A tryptophan on a helix of the target, a DUF2267 domain-containing protein from Streptomyces, stands out at this site: side chains from both the first and second helices of an 82-residue minibinder converge on its ring. Nothing here is measured in the laboratory; all structures and effects on binding are computational predictions.

The target sequence is: MTFEQLLEKVRYEGAYPARAQAEEVVHAVLAAFGRQLTGDEHVELTARLPQEAAVSFTTEIPAIEPLTGWGFVKDLASHTGGTAATTRWDTGTVLRVVAQLAGEELISRSIVQLPWLRTAVRPR

The starting binder sequence is: SLSEEEEKKFKKRKKIKELMVEAMEEYEVKYNLEDEELRELLEFMGKVLGMSLEDAEEELKNPNLTEPQRFFLEDVIEILKQ

In silico complex, binder last:
């Protein structure tokens, strides 16, 4: 799957008005998600993402103390200026599409410390 | 360009997104919700987003729904019926 195909899936899944908005959301969510993962899952996901997404995912060093799912949403919202609701929607949209691309089992392992977000990534 | 069916589905998702965001803000003020209650409400909303119409109608029978949960669920059901 190319980065452009990933953006188009995110745009439709998240009901974003244009690809530019979907792209901003993808970069913000993946940068924040990269801060939460360490070890094997971080390496595996990096290898399975399109290059442009992998750059965002690996932009920052993983945090020493990973956040809870609610904490993750509040932290990301503070960085983007969004609300908890919009941030939860954005996070769920991106992680669902990434799970389809990179493997649902990998994403499930990756969010074990973020159980509040599990329902966000389940397909309908 | 989008097919007529894809455009209809996209519009429904947009309505549900707007409903969730607006309801969260409205209910926070109306019910004076604190952090844990907000977390729980948004968790419920997230579960509803993954439901089909049939699943949502079954969930509406749950006697343990709080008032904001019931109102949100009813509004989502109405959108899904369109």
């Amino acid at each position: 799957m190319t980065f452009e195909q990933l953006l188009e899936k995110v745009r439709y899944e998240g009901a974003y008005p244009a690809r530019a908005q979907a792209e901003e959301v993808v970069h913000a969510v993946l940068a924040a998600f990269g801060r939460q993962l360490t070890g094997d899952e971080h390496v595996e996901l990096t290898a399975r993402l399109p290059q442009e997404a992998a750059v965002s995912f690996t932009t920052e060093i993983p945090a020493i103390e990973p956040l809870t799912g609610w904490g993750f949403v509040k932290d990301l919202a503070s960085h983007t200026g969004g609300t908890a609701a919009t941030t939860r929607w954005d996070t769920g949209t991106v992680l669902r599409v990434v799970a389809q691309l990179a493997g649902e089992e990998l994403i499930s392992r990756s969010i074990v410390q973020l159980p509040w977000l599990r329902t966000a990534v389940r397909p309908r | 360009s989008l097919s007529e069916e894809e455009e209809k589905k996209f519009k429904k998702r947009k309505k549900i997104k707007e409903l969730m965001v607006e309801a969260m803000e409205e209910y926070e003020v109306k019910y004076n919700l604190e952090d844990e209650e907000l977390r729980e409400l948004l968790e419920f909303m997230g579960k509803v987003l993954g439901m089909s119409l049939e699943d949502a109608e079954e969930e509406l029978k749950n006697p343990n729904l709080t008032e904001p949960q019931r109102f949100f669920l009813e509004d989502v059901i109405e959108i899904l019926k369109q």

That tryptophan, W89, meets binder K17, M20 and L49. The first helix also contacts target Y12 to A15, while the second reaches target W70, K74 and W116. Every mutation is in the binder, and each mutant is compared with the parent, the best design so far, which is replaced only when a mutant ranks better.

Mutating L to Q at position 42 ranks far worse. The leucine, in the second helix, rests against target A84, A85, R88 and W116, whereas the mutant cannot be placed reliably. A polar amide probably suits this largely nonpolar patch poorly.

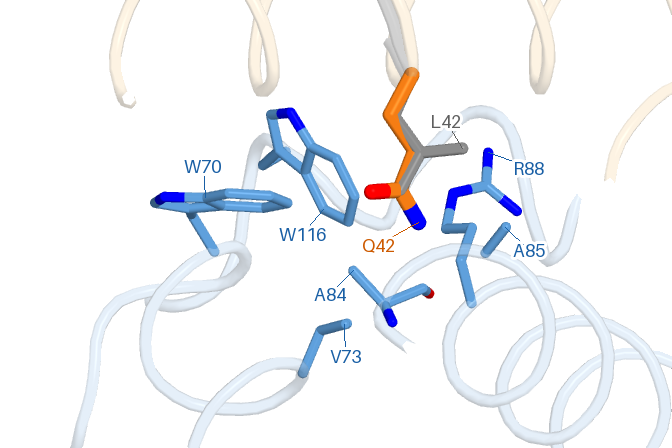
L to Q at position 42, overlaid on the parent's pose, with the old side chain gray, the new one orange and target residues, including A84, A85, R88 and W116, blue. Only one of the repeated predictions is pictured each time, with dashes for its possible hydrogen bonds; the text counts only contacts that most of the models share.

Combining F to M at position 10 with R to L at position 39 is predicted to be highly damaging. In the parent, first-helix F10 lies against target Y12 and A15, and second-helix R39 against target W70 and W116. No dependable binding mode emerges for the mutant. Lost aromatic packing is a plausible cause, but neither mutation is tested alone.

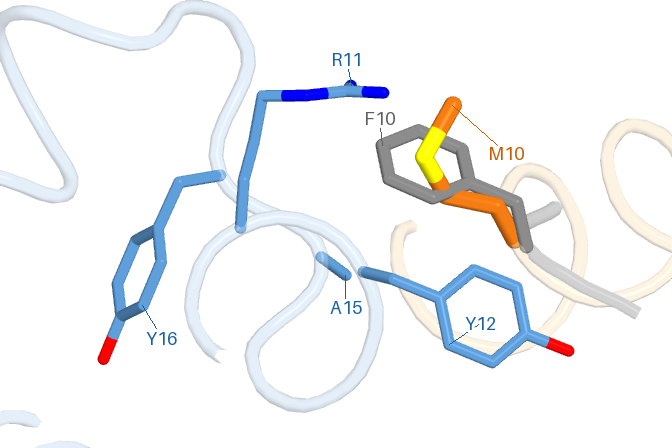
F to M at position 10, beside target R11, Y12, A15 and Y16.

With E to Q at position 43, predicted affinity is essentially unchanged. Either side chain leans from the second helix onto target W116, suggesting that the negative charge is dispensable.

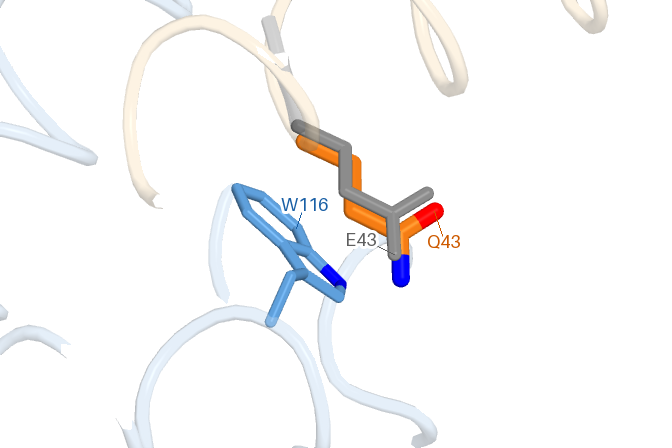
E to Q at position 43, with target W116.

The modelled interface deteriorates sharply with E to M at position 43. The glutamate's contact with target W116 gives way to an uncertain arrangement of the whole complex. Although methionine often packs well on aromatic rings, this position may prefer a polar group.

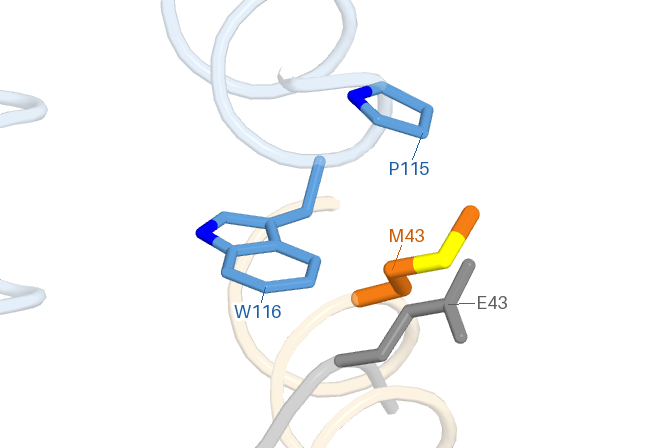
E to M at position 43, near target P115 and W116.

Changing D to N at position 35 gives much lower predicted affinity. This second-helix aspartate packs against and hydrogen-bonds to target W70 and forms a salt bridge with target K74; asparagine scarcely reaches either. Binder L2 also loses target Y12, and binder M20 shifts from target A85 and W89 to R88. Since the side chains are similar in size, the missing charge is the likely cause.

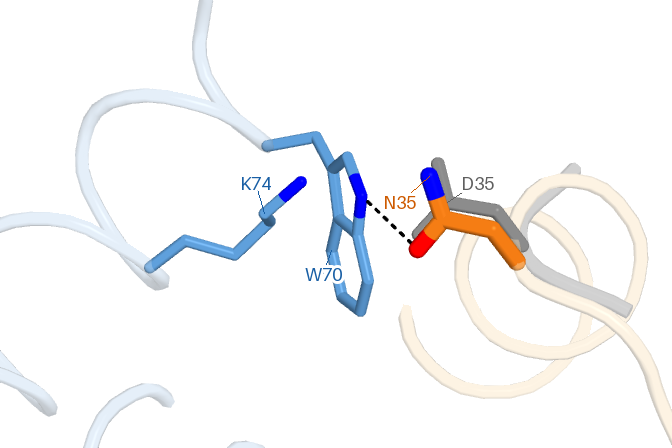
D to N at position 35, with target W70 and K74.

A mutant carrying R to V at position 39 and L to E at position 42 ranks far worse. V39 still touches target W70 and W116 but lacks the backbone hydrogen bond to the latter. E42 forms a salt bridge with target R88 while giving up A84, A85 and W116, and binder M20 and M24 also leave A85. New contacts, including a hydrogen bond from binder E25 to target T83, apparently cannot compensate for the lost nonpolar packing.

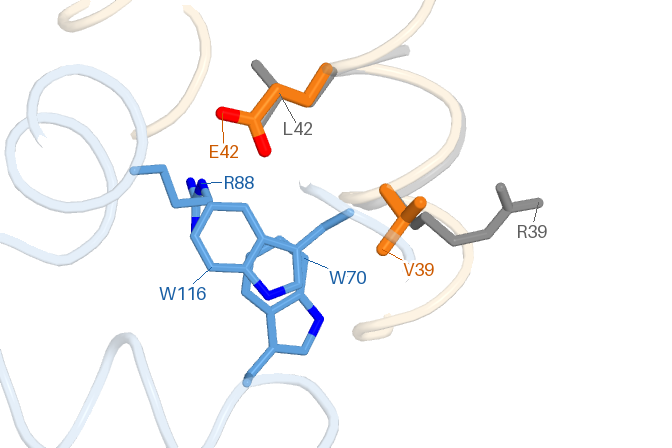
L to E at position 42 and R to V at position 39, with the parent overlaid on the mutant's pose, near target W70, R88 and W116.

Mutating G to I at position 50 ranks better, and this mutant becomes the parent. The second-helix glycine only grazes target R124, whereas isoleucine reaches target R96, T119 and R122. It probably fills vacant space against the hydrocarbon portions of these side chains, outweighing a lost hydrogen bond from binder K17 to the backbone of target G14.

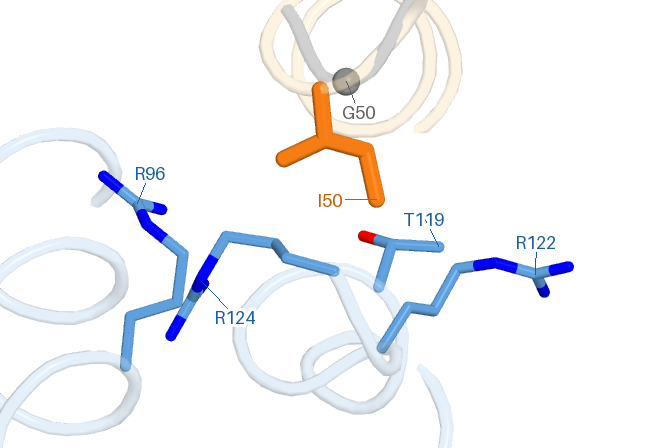
G to I at position 50, among target R96, T119, R122 and R124.

Predicted affinity is much lower with E to L at position 43. Leucine keeps the contact with target W116; binder R39 loses its backbone hydrogen bond to that residue, while binder K17 regains its bond to target G14. These small shifts do not explain so large an effect, though the result again suggests a preference for polarity here.

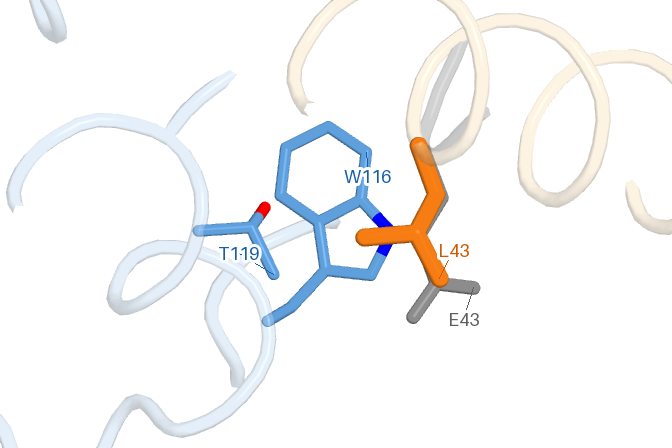
E to L at position 43, beside target W116 and T119.

Together, K to R at position 17 and V to E at position 21 improve the modelled interface, and both first-helix mutations are carried forward. R17 stays against target W89 and hydrogen-bonds to the backbone of target G14 and A15. E21 preserves valine's packing on target T86 and adds a hydrogen bond. Elsewhere, binder I16 meets target W89 and binder D55 pairs with target R124, while binder R39 and L42 release target W116. The added polar contacts may account for the gain, but the mutations' contributions cannot be separated.

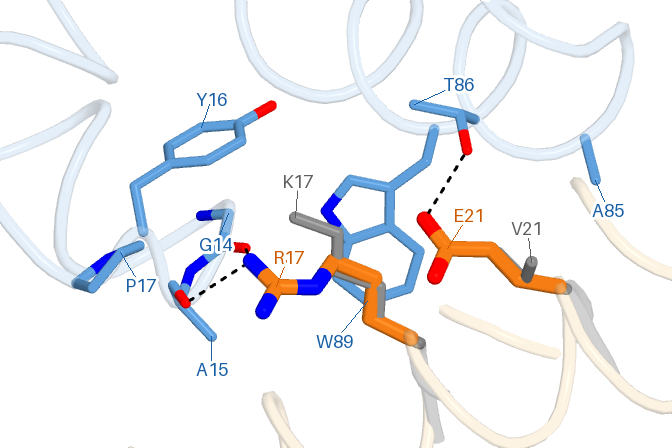
K to R at position 17 and V to E at position 21, near target G14, A15, T86 and W89.

Shortening I to V at position 16 is predicted to be tolerated, without benefit. The smaller first-helix side chain still touches target W89, so the extra carbon seems unnecessary.

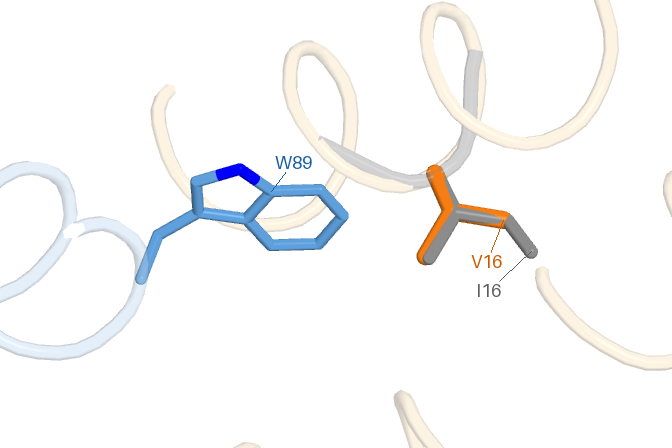
I to V at position 16, with target W89.

The pairing of F to P at position 10 with G to Y at position 46 ranks far worse. Parent F10 contacts target R11, Y12 and A15, and second-helix G46 just brushes target R88; the mutant has no trustworthy placement. Proline could disrupt the first helix, tyrosine could crowd the interface, or both.

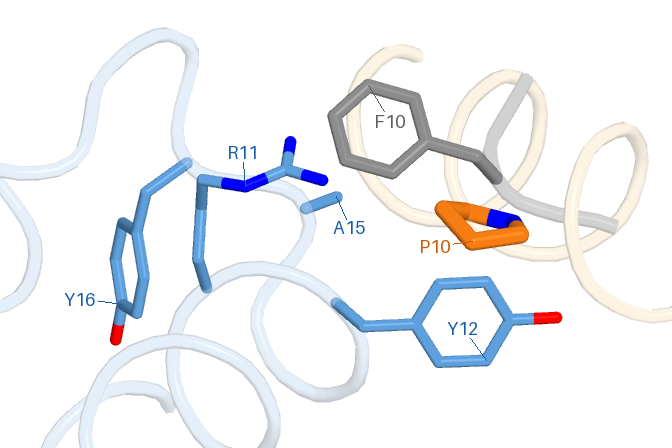
F to P at position 10, beside target R11, Y12, A15 and Y16.

Exchanging R to F at position 39 leaves the ranking about the same. The ring retains contact with target W70 and extends to G69. Binder L42 gains target V73, and binder E43 bonds to target R88 and T119, but binder D35 loses target W70 and binder E21 its packing on target T86. These gains and losses may cancel.

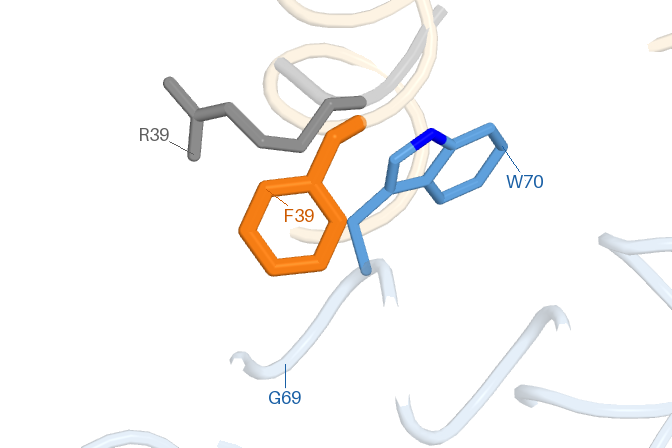
R to F at position 39, with target G69 and W70.

Introducing K to Q at position 14 and R to Q at position 17 is predicted to be severely damaging. First-helix K14 hardly contacts target A15, whereas R17 bonds to the target backbone and lies against target W89. The mutant's position on the target is unresolved. Losing arginine's reach and hydrogen-bond donors seems the likelier cause, although neither change is isolated.

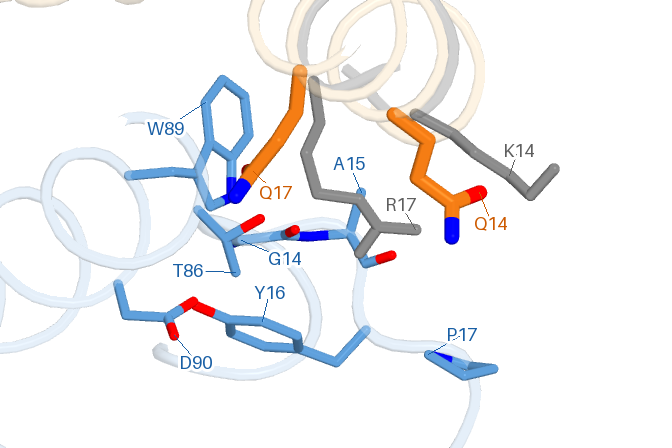
R to Q at position 17 and K to Q at position 14, overlaid on the parent's pose, near target G14, A15 and W89.

Predicted affinity holds steady with R to M at position 13. This first-helix position keeps its packing on target W89 but loses a salt bridge to target E13 and a hydrogen bond to that residue's backbone. Removing a positive charge near target R96 may offset the loss.

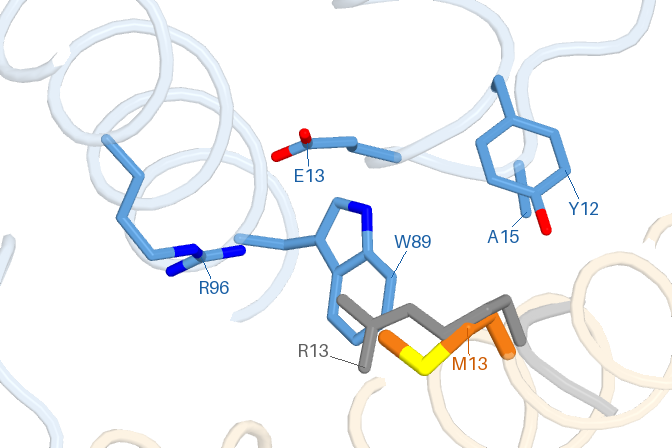
R to M at position 13, near target E13, W89 and R96.

The combination of L to Y at position 2 and D to E at position 35 is predicted to be advantageous, and both enter the parent. In the N-terminal loop, Y2 retains contact with target Y12 and adds packing and a hydrogen bond to target E8. E35 preserves the aspartate's interactions with target W70 and K74, although binder L38 leaves W70. The new contacts belong to tyrosine, but the longer acid may also contribute.

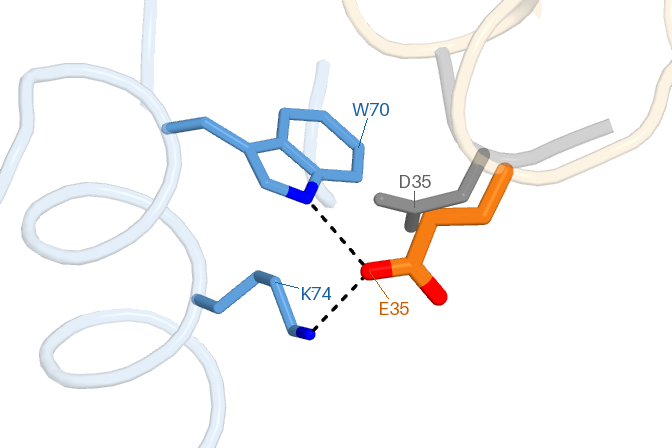
D to E at position 35, with target W70 and K74.

A mutant with M to F at position 20 and R to E at position 39 ranks about level with the parent and is not retained. F20 adds target W89 to methionine's contacts with A85 and R88, while binder L42 loses A85. E39 still rests on target W70, suggesting that this contact does not require a positive charge.

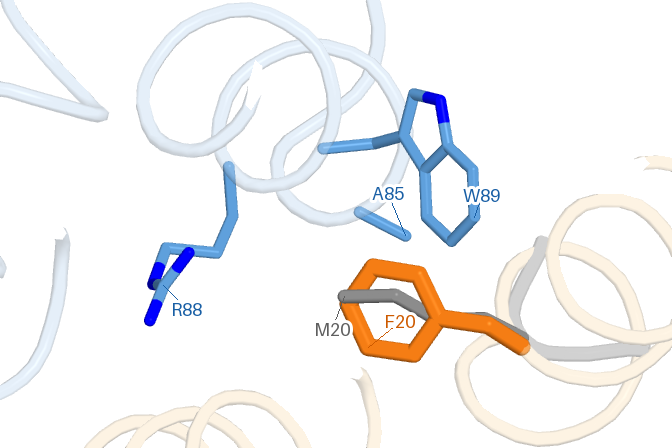
M to F at position 20, among target A85, R88 and W89.

The best design overall carries the new residues Y2, R17, E21, E35 and I50. It ranks far better than the starting binder, and its interface is predicted with confidence.

Its sequence is: SYSEEEEKKFKKRKKIRELMEEAMEEYEVKYNLEEEELRELLEFMGKVLIMSLEDAEEELKNPNLTEPQRFFLEDVIEILKQ

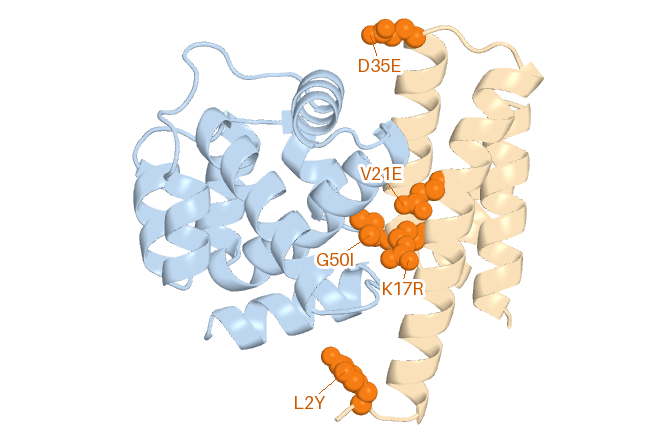
The final complex, with the target pale blue, the binder pale orange and side chains that differ from the start as orange spheres.

Against this target, the predictions favor a second helix with a nonpolar side chain at position 42, where leucine covers target W70, A84, A85 and R88, and isoleucine at position 50, against target R96, R122 and P123. Position 35 is best kept acidic, facing target K74. On the first helix, they favor phenylalanine at position 10 beside target Y12, arginine at position 17 to reach the target backbone, and glutamate at position 21 beside target T86, with tyrosine at position 2 in the preceding loop. These last preferences rest on paired mutations and are less certain individually. Binder R13, I16, R17 and L49 supply the packing around target W89.

Positions 13, 16, 20 and 39 each accept at least one alternative that preserves packing. The predictions argue against neutralizing position 35 or placing a hydrophobic side chain at position 43, where glutamate and glutamine both serve. They also disfavor a polar or charged residue at position 42, even one that forms a salt bridge, and, more tentatively, proline at position 10, glutamine at position 17 and a bulky ring at position 46.